Variants of a minibinder against a bacterial blue-light sensor

The target is the FAD-dependent sensor of blue light from Sphingobacteriaceae.

Target sequence: MLYYLIYCSVASELMAEEDLRVLLKQARARNRELVITGMLVYVEGGYGMRRQGRFMQVLEGSRFLVETLFEKIRNDNRHHEVVVLEEGAIHKRSFKTWEMGFERTEQFPPADASFSFLKSFYDERQDRDVSA

Starting binder sequence: MEELRELAKKIRDLYYDIVENPDKKSAEEMKRDYERFLELFKERKRLAEEKGVEAPSPADNFIVLLLFLAISNRFNLDEESWEIIRKFLRE

Predicted structure:
Amino acid sequence: MLYYLIYCSVASELMAEEDLRVLLKQARARNRELVITGMLVYVEGGYGMRRQGRFMQVLEGSRFLVETLFEKIRNDNRHHEVVVLEEGAIHKRSFKTWEMGFERTEQFPPADASFSFLKSFYDERQDRDVSA
Amino acid sequence: MEELRELAKKIRDLYYDIVENPDKKSAEEMKRDYERFLELFKERKRLAEEKGVEAPSPADNFIVLLLFLAISNRFNLDEESWEIIRKFLRE
């Protein structure tokens, strides 16, 4: 029996491309060893009067390893206000690997960048395992 | 199965309308469209469970939540708008 968990959080600081690259390298290696699949997305944009980065991630794997990894993630100082949005048992994975996506909406005009990723993401799943 | 396919079509059509036409929608229109999207997604989940079909995948749930994040970011929505998604998770 497999398990999944989706959380969101607020980045402690805005992530530069170098920071994201370091995060990607660390997470990809770790998740490969733990046989954890899923995706991490970082989105940067406005929040009231200032700019803010937010993470959202889905993790799939054995319940023990997902829960153990999430405890480490929850205590990572690169983010705070970590909230589990969805979790539960599943019979099969919906991600083949663990990957990272990111969007920045500070670029002018910002709207198109955010939705471009979502369109591409959905298009790719239409050919495979976007469930009915 | 016909009912599930019809809901899947409605969900897909609304998803593409939202992601392809964000500049043509006001914040209020986008909120209404997302709330309708959530209602359709919840209805499909309920019907699938009733018929003993597999629940939405983690990727499906992730798409729903990513769409909200993108809308919130695009329209600079406040904390009250985020409570909408949190309430969805409790139901």

Both the structures and the verdicts on binding described here are computed, not measured, so every outcome is a prediction, and whether any of these designs really binds is unknown.

1. The first variant carries two substitutions, isoleucine 18 to leucine and leucine 66 to glutamate. In this variant, the binder's hold on the target is predicted to be much weaker than in the baseline, here the starting design, which stays in place. Leu66, on the binder's helix 3, lies against the target's Val41, Met56, Phe117 and Leu118. Ile18, on helix 1, only grazes the target's Phe115. With both changes, the model finds no placement it can trust. A likely reason is that Glu66 brings a negative charge into a greasy pocket, though the pair was not tested separately.

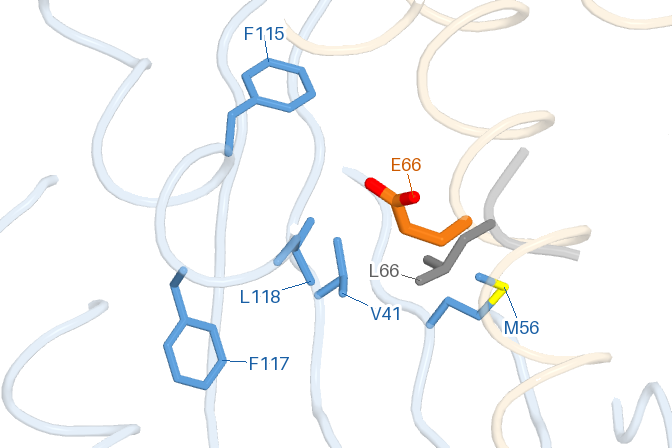
Close-up of leucine 66 to glutamate, with the old side chain in gray, the new one in orange and the target's Val41, Met56, Phe115, Phe117 and Leu118 in blue. Dashes in these pictures mark polar contacts in a single prediction; a bond that most other predictions lack is treated as absent in the text.

2. The next substitution is tyrosine 15 to glutamine. Introduced into this binder, it is predicted to be a setback for binding, and the baseline is kept. Tyr15 sits on helix 1, where its side chain hydrogen-bonds to the backbone of the target's Leu118 and rests against Leu118 and Tyr122. Gln15 still touches Tyr122 but loses both contacts with Leu118. Glutamine is polar but has no aromatic ring, which probably makes it a poorer partner here. A new salt bridge between the binder's Glu54 and the target's Lys92 does not make up the difference.

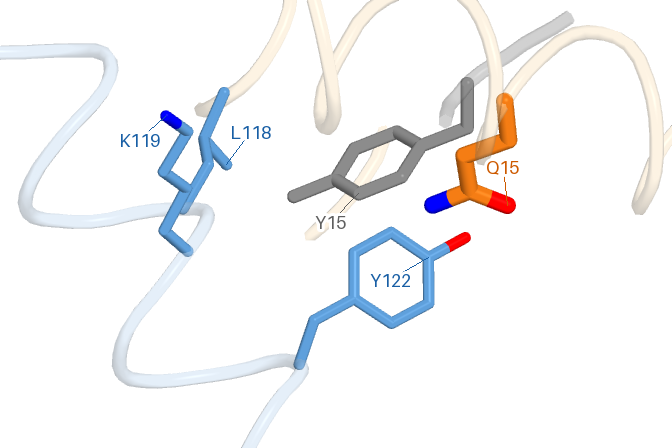
Close-up of tyrosine 15 to glutamine, with the target's Leu118, Lys119 and Tyr122.

3. This variant has tryptophan 82 to serine. Set against the baseline, its binding is likely much worse by prediction, so the substitution is dropped. Trp82, on helix 4, lies across the target's Arg54. Ser82 has no steady contact with the target, and the whole binder shifts in the model. Helix 1 suffers too: Tyr15 loses its hydrogen bond to Leu118, and both Tyr15 and Tyr16 come away from the target's Tyr122. Serine is probably too small to replace the broad surface of tryptophan.

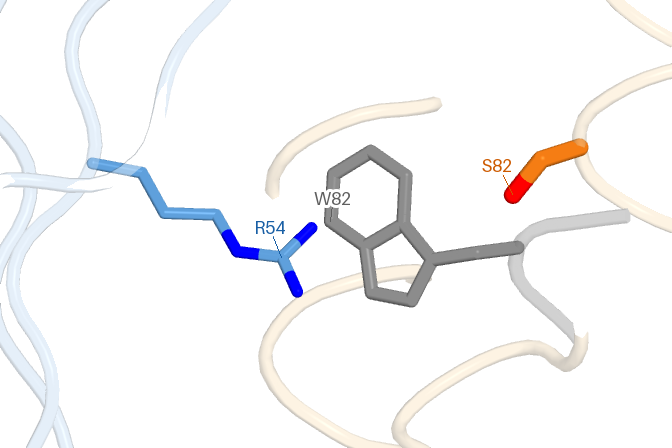
Close-up of tryptophan 82 to serine, with the target's Arg54.

4. Two substitutions come together here, aspartate 23 to tyrosine and asparagine 76 to glutamine. In this variant, the binder's hold on the target is predicted to be weaker, and the baseline stands. Both residues sit in loops. Asp23 is close to the target's Asp112, a like charge, while Tyr23 only brushes Thr105 and Phe108. The side chain of Asn76 hydrogen-bonds to the backbone of the target's Tyr47 and Gly48; Gln76 touches Tyr47 without those bonds. The pose also shifts. Losing the Asn76 bonds may cost more than removing the like charge gains, but the pair cannot be untangled.

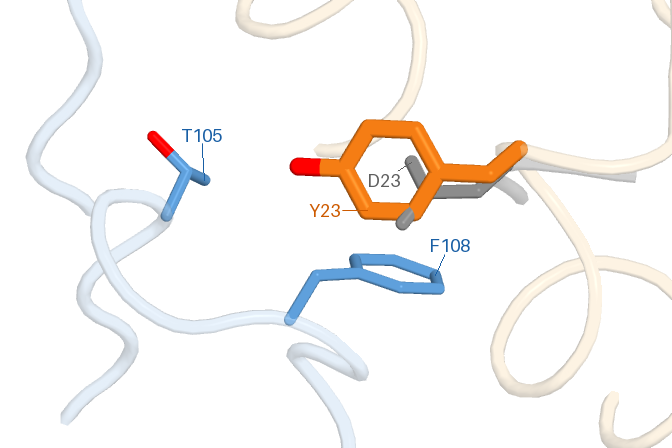
Close-up of aspartate 23 to tyrosine, with the old binder laid onto the new pose and the target's Thr105 and Phe108 shown.

5. Position 15 returns with tyrosine 15 to asparagine. Introduced into this binder, the substitution is predicted to be a large setback for binding, and it is not kept. Asn15 just reaches the target's Tyr122 and has no contact with Leu118. The pose moves, and neighbors on helix 1 lose ground: Tyr16 gives up its hydrogen bond to the target's Asp123, and Val19 its contact with Phe115. Asparagine, short and without a ring, probably cannot fill the space that tyrosine occupies.

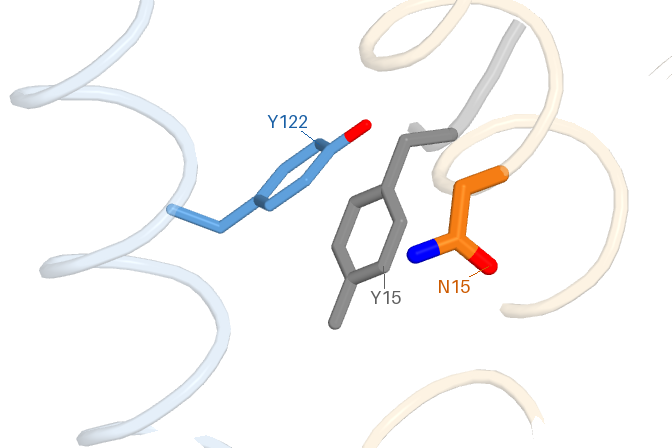
Close-up of tyrosine 15 to asparagine, with the old binder laid onto the new pose and the target's Tyr122 shown.

6. The substitutions in this variant are glutamate 54 to leucine and asparagine 76 to aspartate. Compared with the baseline, its binding is likely far worse by prediction, and the baseline is unchanged. Glu54, in a loop, has no steady contact with the target in the baseline. Asn76 makes the hydrogen bonds to the backbone of Tyr47 and Gly48 described above. With both changes, the model no longer gives a reliable pose. Aspartate is close to asparagine in size but carries a negative charge, which may not suit this spot; the share owed to Leu54 remains unknown.

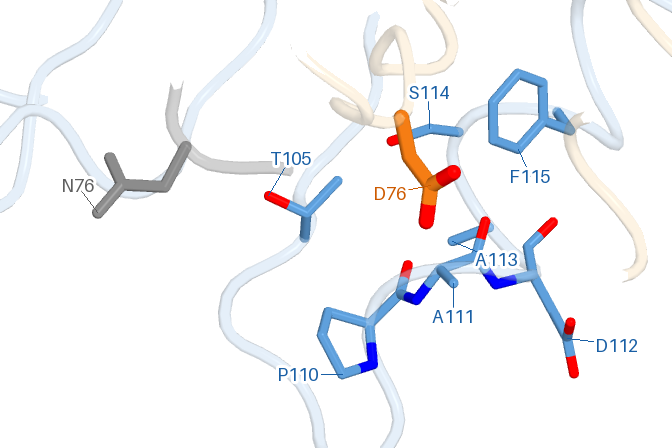
Close-up of asparagine 76 to aspartate, with the variant laid onto the earlier design's pose and the target's Thr105, Pro110, Ala111, Asp112, Ala113, Ser114 and Phe115 shown.

7. Here the substitution is tyrosine 15 to arginine. In this variant, the binder's hold on the target is predicted to be much weaker, and tyrosine is retained. Arg15 still lies against the target's Tyr122 but, like Gln15, loses Leu118. Arg12 and Tyr16 also lose their contacts with Tyr122. A salt bridge appears between the binder's Glu20 and the target's Lys119, yet the prediction remains poor. Length alone evidently does not stand in for tyrosine; the missing aromatic ring is a plausible reason.

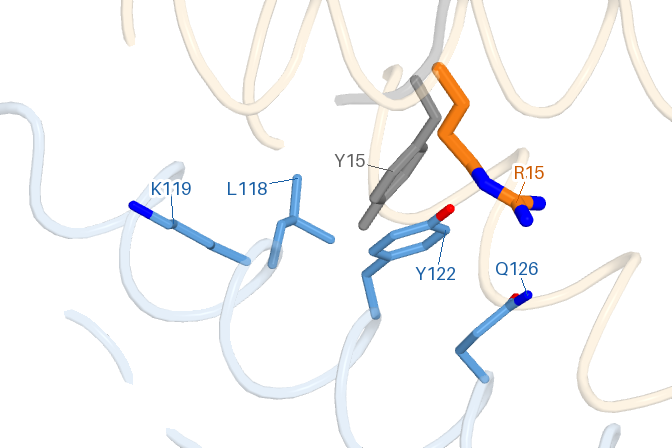
Close-up of tyrosine 15 to arginine, with the target's Leu118, Lys119, Tyr122 and Gln126.

8. The same position now takes tyrosine 15 to valine. Introduced into this binder, this too is predicted to be a large setback for binding, and the baseline carries on as before. Val15 has no steady contact with the target, and the pose shifts, with Tyr16 leaving Tyr122 and Glu20 leaving Lys119. Valine is hydrophobic but small, and it has no hydroxyl group. It probably can neither reach the surface that tyrosine covers nor replace its hydrogen bond.

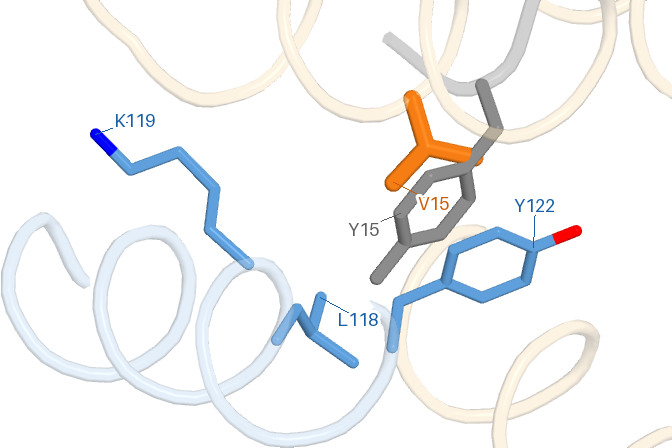
Close-up of tyrosine 15 to valine, with the target's Leu118, Lys119 and Tyr122.

9. Two substitutions on helix 3 are combined, aspartate 60 to alanine and leucine 69 to alanine. Measured against the baseline, the variant's binding is likely far worse by prediction, and neither change is carried forward. Leu69 lies against the target's Val43, Arg54 and Met56, while Asp60 has no steady contact in the baseline. The model gives no dependable pose for the variant. Shortening Leu69 probably leaves part of the hydrophobic surface uncovered, though Ala60 may also contribute.

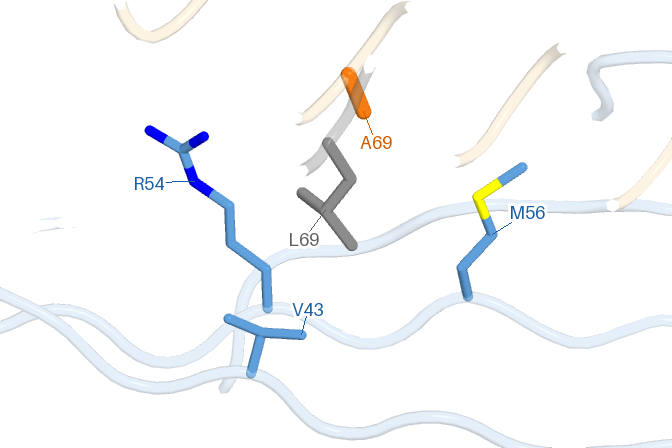
Close-up of leucine 69 to alanine, with the target's Val43, Arg54 and Met56.

10. This variant pairs arginine 44 to threonine with leucine 65 to isoleucine. In it, the binder's hold on the target is predicted to be much weaker, and the baseline remains. Ile65, on helix 3, keeps the same partners as Leu65: the target's Ile6, Met56 and Leu85. Arg44, on helix 2, has no steady contact, whereas Thr44 meets Phe117. The pose shifts, Asn61 loses its hydrogen bond to Tyr4, and Ala70 and Arg74 move from Phe115 to Phe108. The contacts do not show which substitution is responsible.

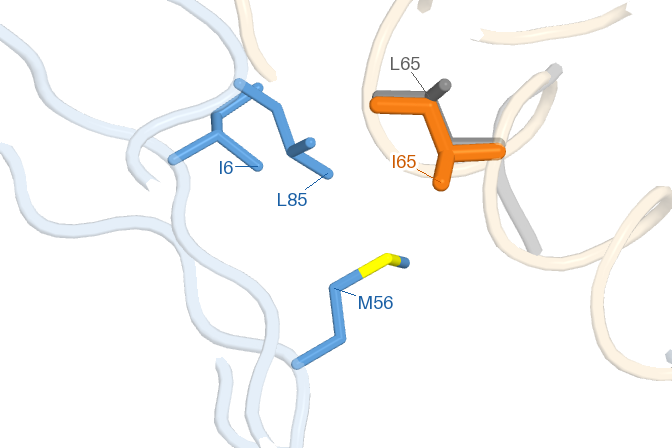
Close-up of leucine 65 to isoleucine, with the old binder laid onto the new pose and the target's Ile6, Met56 and Leu85 shown.

11. Next is alanine 8 to valine, on helix 1. Introduced into this binder, it is predicted to be a large setback for binding, and alanine stays. Neither Ala8 nor Val8 has a steady contact with the target. The only listed change is that the binder's Ala59 no longer rests against the target's Arg125, which seems too little to account for such a drop. The contacts leave this result unexplained.

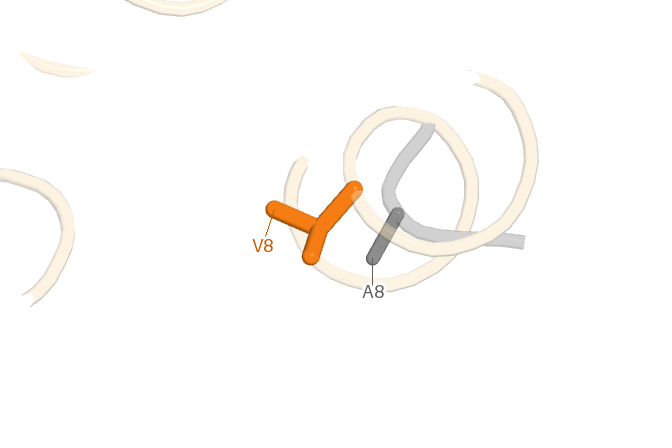
Close-up of alanine 8 to valine, with the old binder laid onto the new pose and no target residue close enough to be drawn.

12. The substitution is isoleucine 63 to leucine, on helix 3. Compared with the baseline, its binding is likely about equal by prediction, and the baseline keeps isoleucine. Both side chains lie against the target's Phe121 and Tyr122. They are hydrophobic and of the same size, which probably explains the similar result. The salt bridge between the binder's Glu20 and the target's Lys119 appears here as well, without a predicted gain.

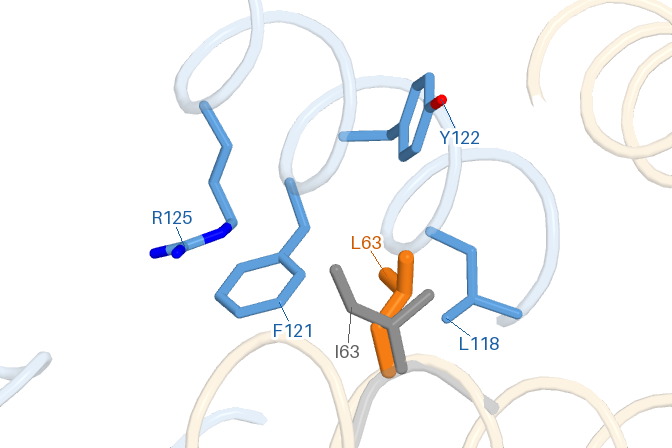
Close-up of isoleucine 63 to leucine, with the target's Leu118, Phe121, Tyr122 and Arg125.

13. Further along helix 3 comes asparagine 73 to alanine. In this variant, the binder's hold on the target is predicted to be stronger, and the substitution becomes part of the baseline. Asn73 rests against the target's Val43 with no hydrogen bond to the target. With Ala73, the binder's backbone at this position hydrogen-bonds to the backbone of the target's Gly46. The Glu20 to Lys119 salt bridge forms too. A small, nonpolar side chain probably suits this close approach better than a polar one whose hydrogen-bonding groups go unused.

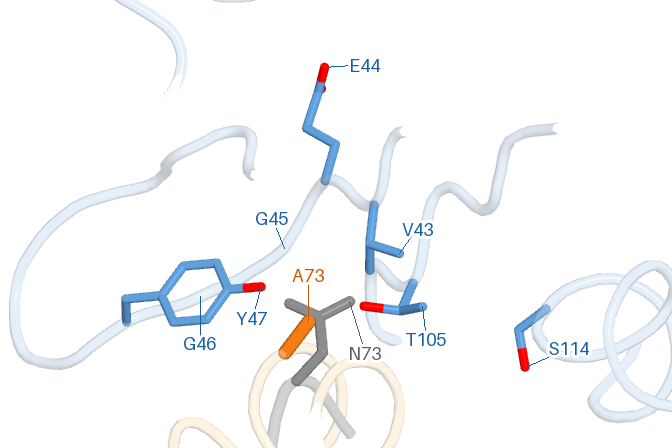
Close-up of asparagine 73 to alanine, with the target's Val43, Glu44, Gly45, Gly46, Tyr47, Thr105 and Ser114.

14. Its neighbor changes next, serine 72 to asparagine. Introduced into the updated binder, this is predicted to be a large setback for binding, and serine is kept. Both Ser72 and Asn72 make only slight contact with the target's Gly46 and Tyr47. The pose shifts, however, and the binder loses the salt bridge from Asp60 to Arg125 and the contact of Leu66 with Phe117. The bulkier asparagine may fit poorly here, but its own contacts do not prove it.

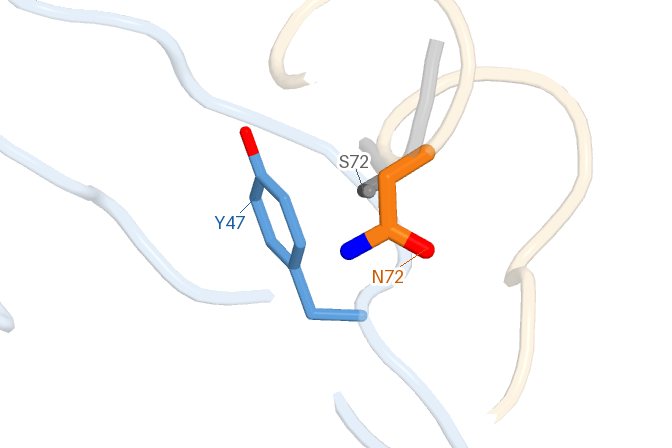
Close-up of serine 72 to asparagine, with the target's Tyr47.

15. Two helix 3 substitutions come together, asparagine 61 to threonine and alanine 70 to valine. Relative to the baseline, the variant's binding is likely better by prediction, and both changes are carried forward. Asn61 hydrogen-bonds to the target's Tyr4; Thr61 instead lies against Ile6. Ala70 touches only Phe115, while Val70 meets Val43, Glu103, Phe115 and Leu118. The salt bridges from Glu20 to Lys119 and from Asp60 to Arg125 are lost, while one from Glu54 to Lys92 forms. Added hydrophobic contact is a plausible reason for the gain, but it cannot be assigned to either substitution alone.

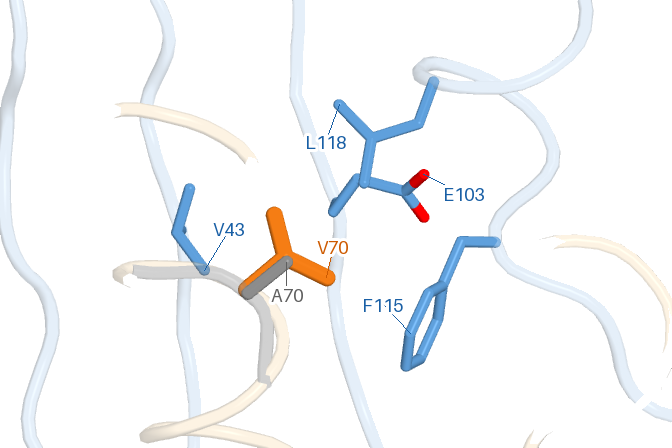
Close-up of alanine 70 to valine, with the target's Val43, Glu103, Phe115 and Leu118.

16. In this variant, aspartate 78 becomes asparagine. The binder's hold on the target is predicted to be essentially unchanged, and the baseline keeps aspartate. The residue sits in the loop before helix 4, and either side chain only skims the target's Tyr47 and Gly48. With so little contact, removing the negative charge probably matters little.

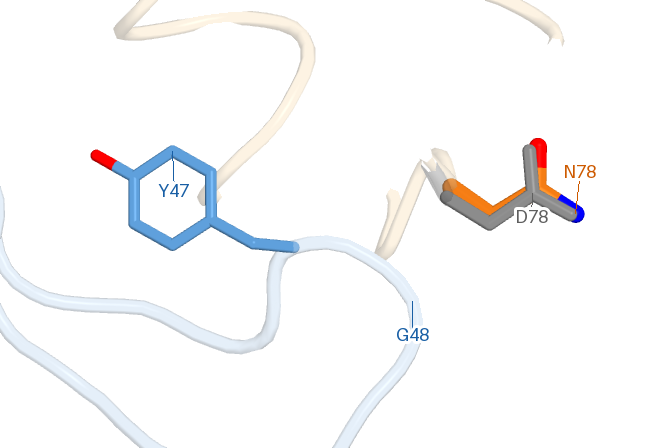
Close-up of aspartate 78 to asparagine, with the target's Tyr47 and Gly48.

The best design overall is therefore the one from variant 15, which differs from the start by threonine 61, valine 70 and alanine 73. Its binding is predicted to be far stronger than that of the starting design.

Final binder sequence: MEELRELAKKIRDLYYDIVENPDKKSAEEMKRDYERFLELFKERKRLAEEKGVEAPSPADTFIVLLLFLVISARFNLDEESWEIIRKFLRE

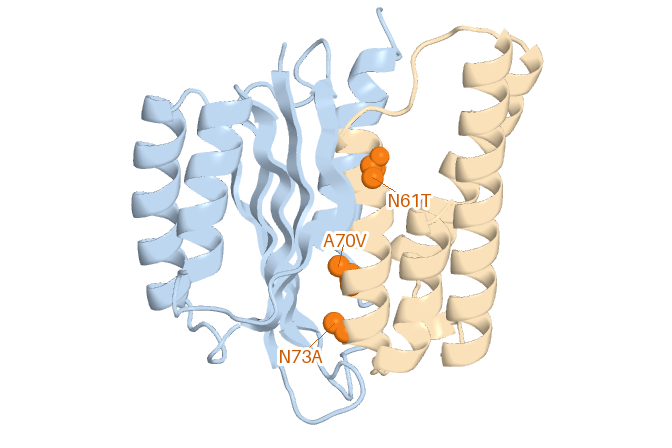
The whole final complex, with the target in pale blue, the binder in pale orange, and the side chains that differ from the start, at positions 61, 70 and 73, as orange spheres.

What the predictions favor for this target is a binder whose helix 3 lays hydrophobic side chains over the target's strands and the nearby Phe115, Phe117 and Leu118. Leu66 and Leu69 appear to need their greasy bulk, although the substitutions that removed it were each tested alongside another. Position 63 accepts isoleucine or leucine equally well. Valine at 70 and threonine at 61 are favored as a pair, and a small alanine is favored at 73, where the two backbones meet.

Helix 1 should offer tyrosine at 15. Glutamine, asparagine, arginine and valine are all predicted to be worse, and none keeps the contact with the target's Leu118. On helix 4, tryptophan at 82 is favored over serine for covering the target's Arg54. In the loop, Asn76 is best left alone: both variants that alter it do worse, though each also carries a second change.

The predictions advise against placing a charge in the hydrophobic patch, trimming the large side chains that cover it, or enlarging Ser72. They also advise against valine at position 8, for reasons the contacts do not reveal. Finally, a new salt bridge at the rim is weak evidence of improvement: the one between Glu20 and Lys119 appears in variants predicted to be worse, equal and better, and is absent from the variant that ends up best.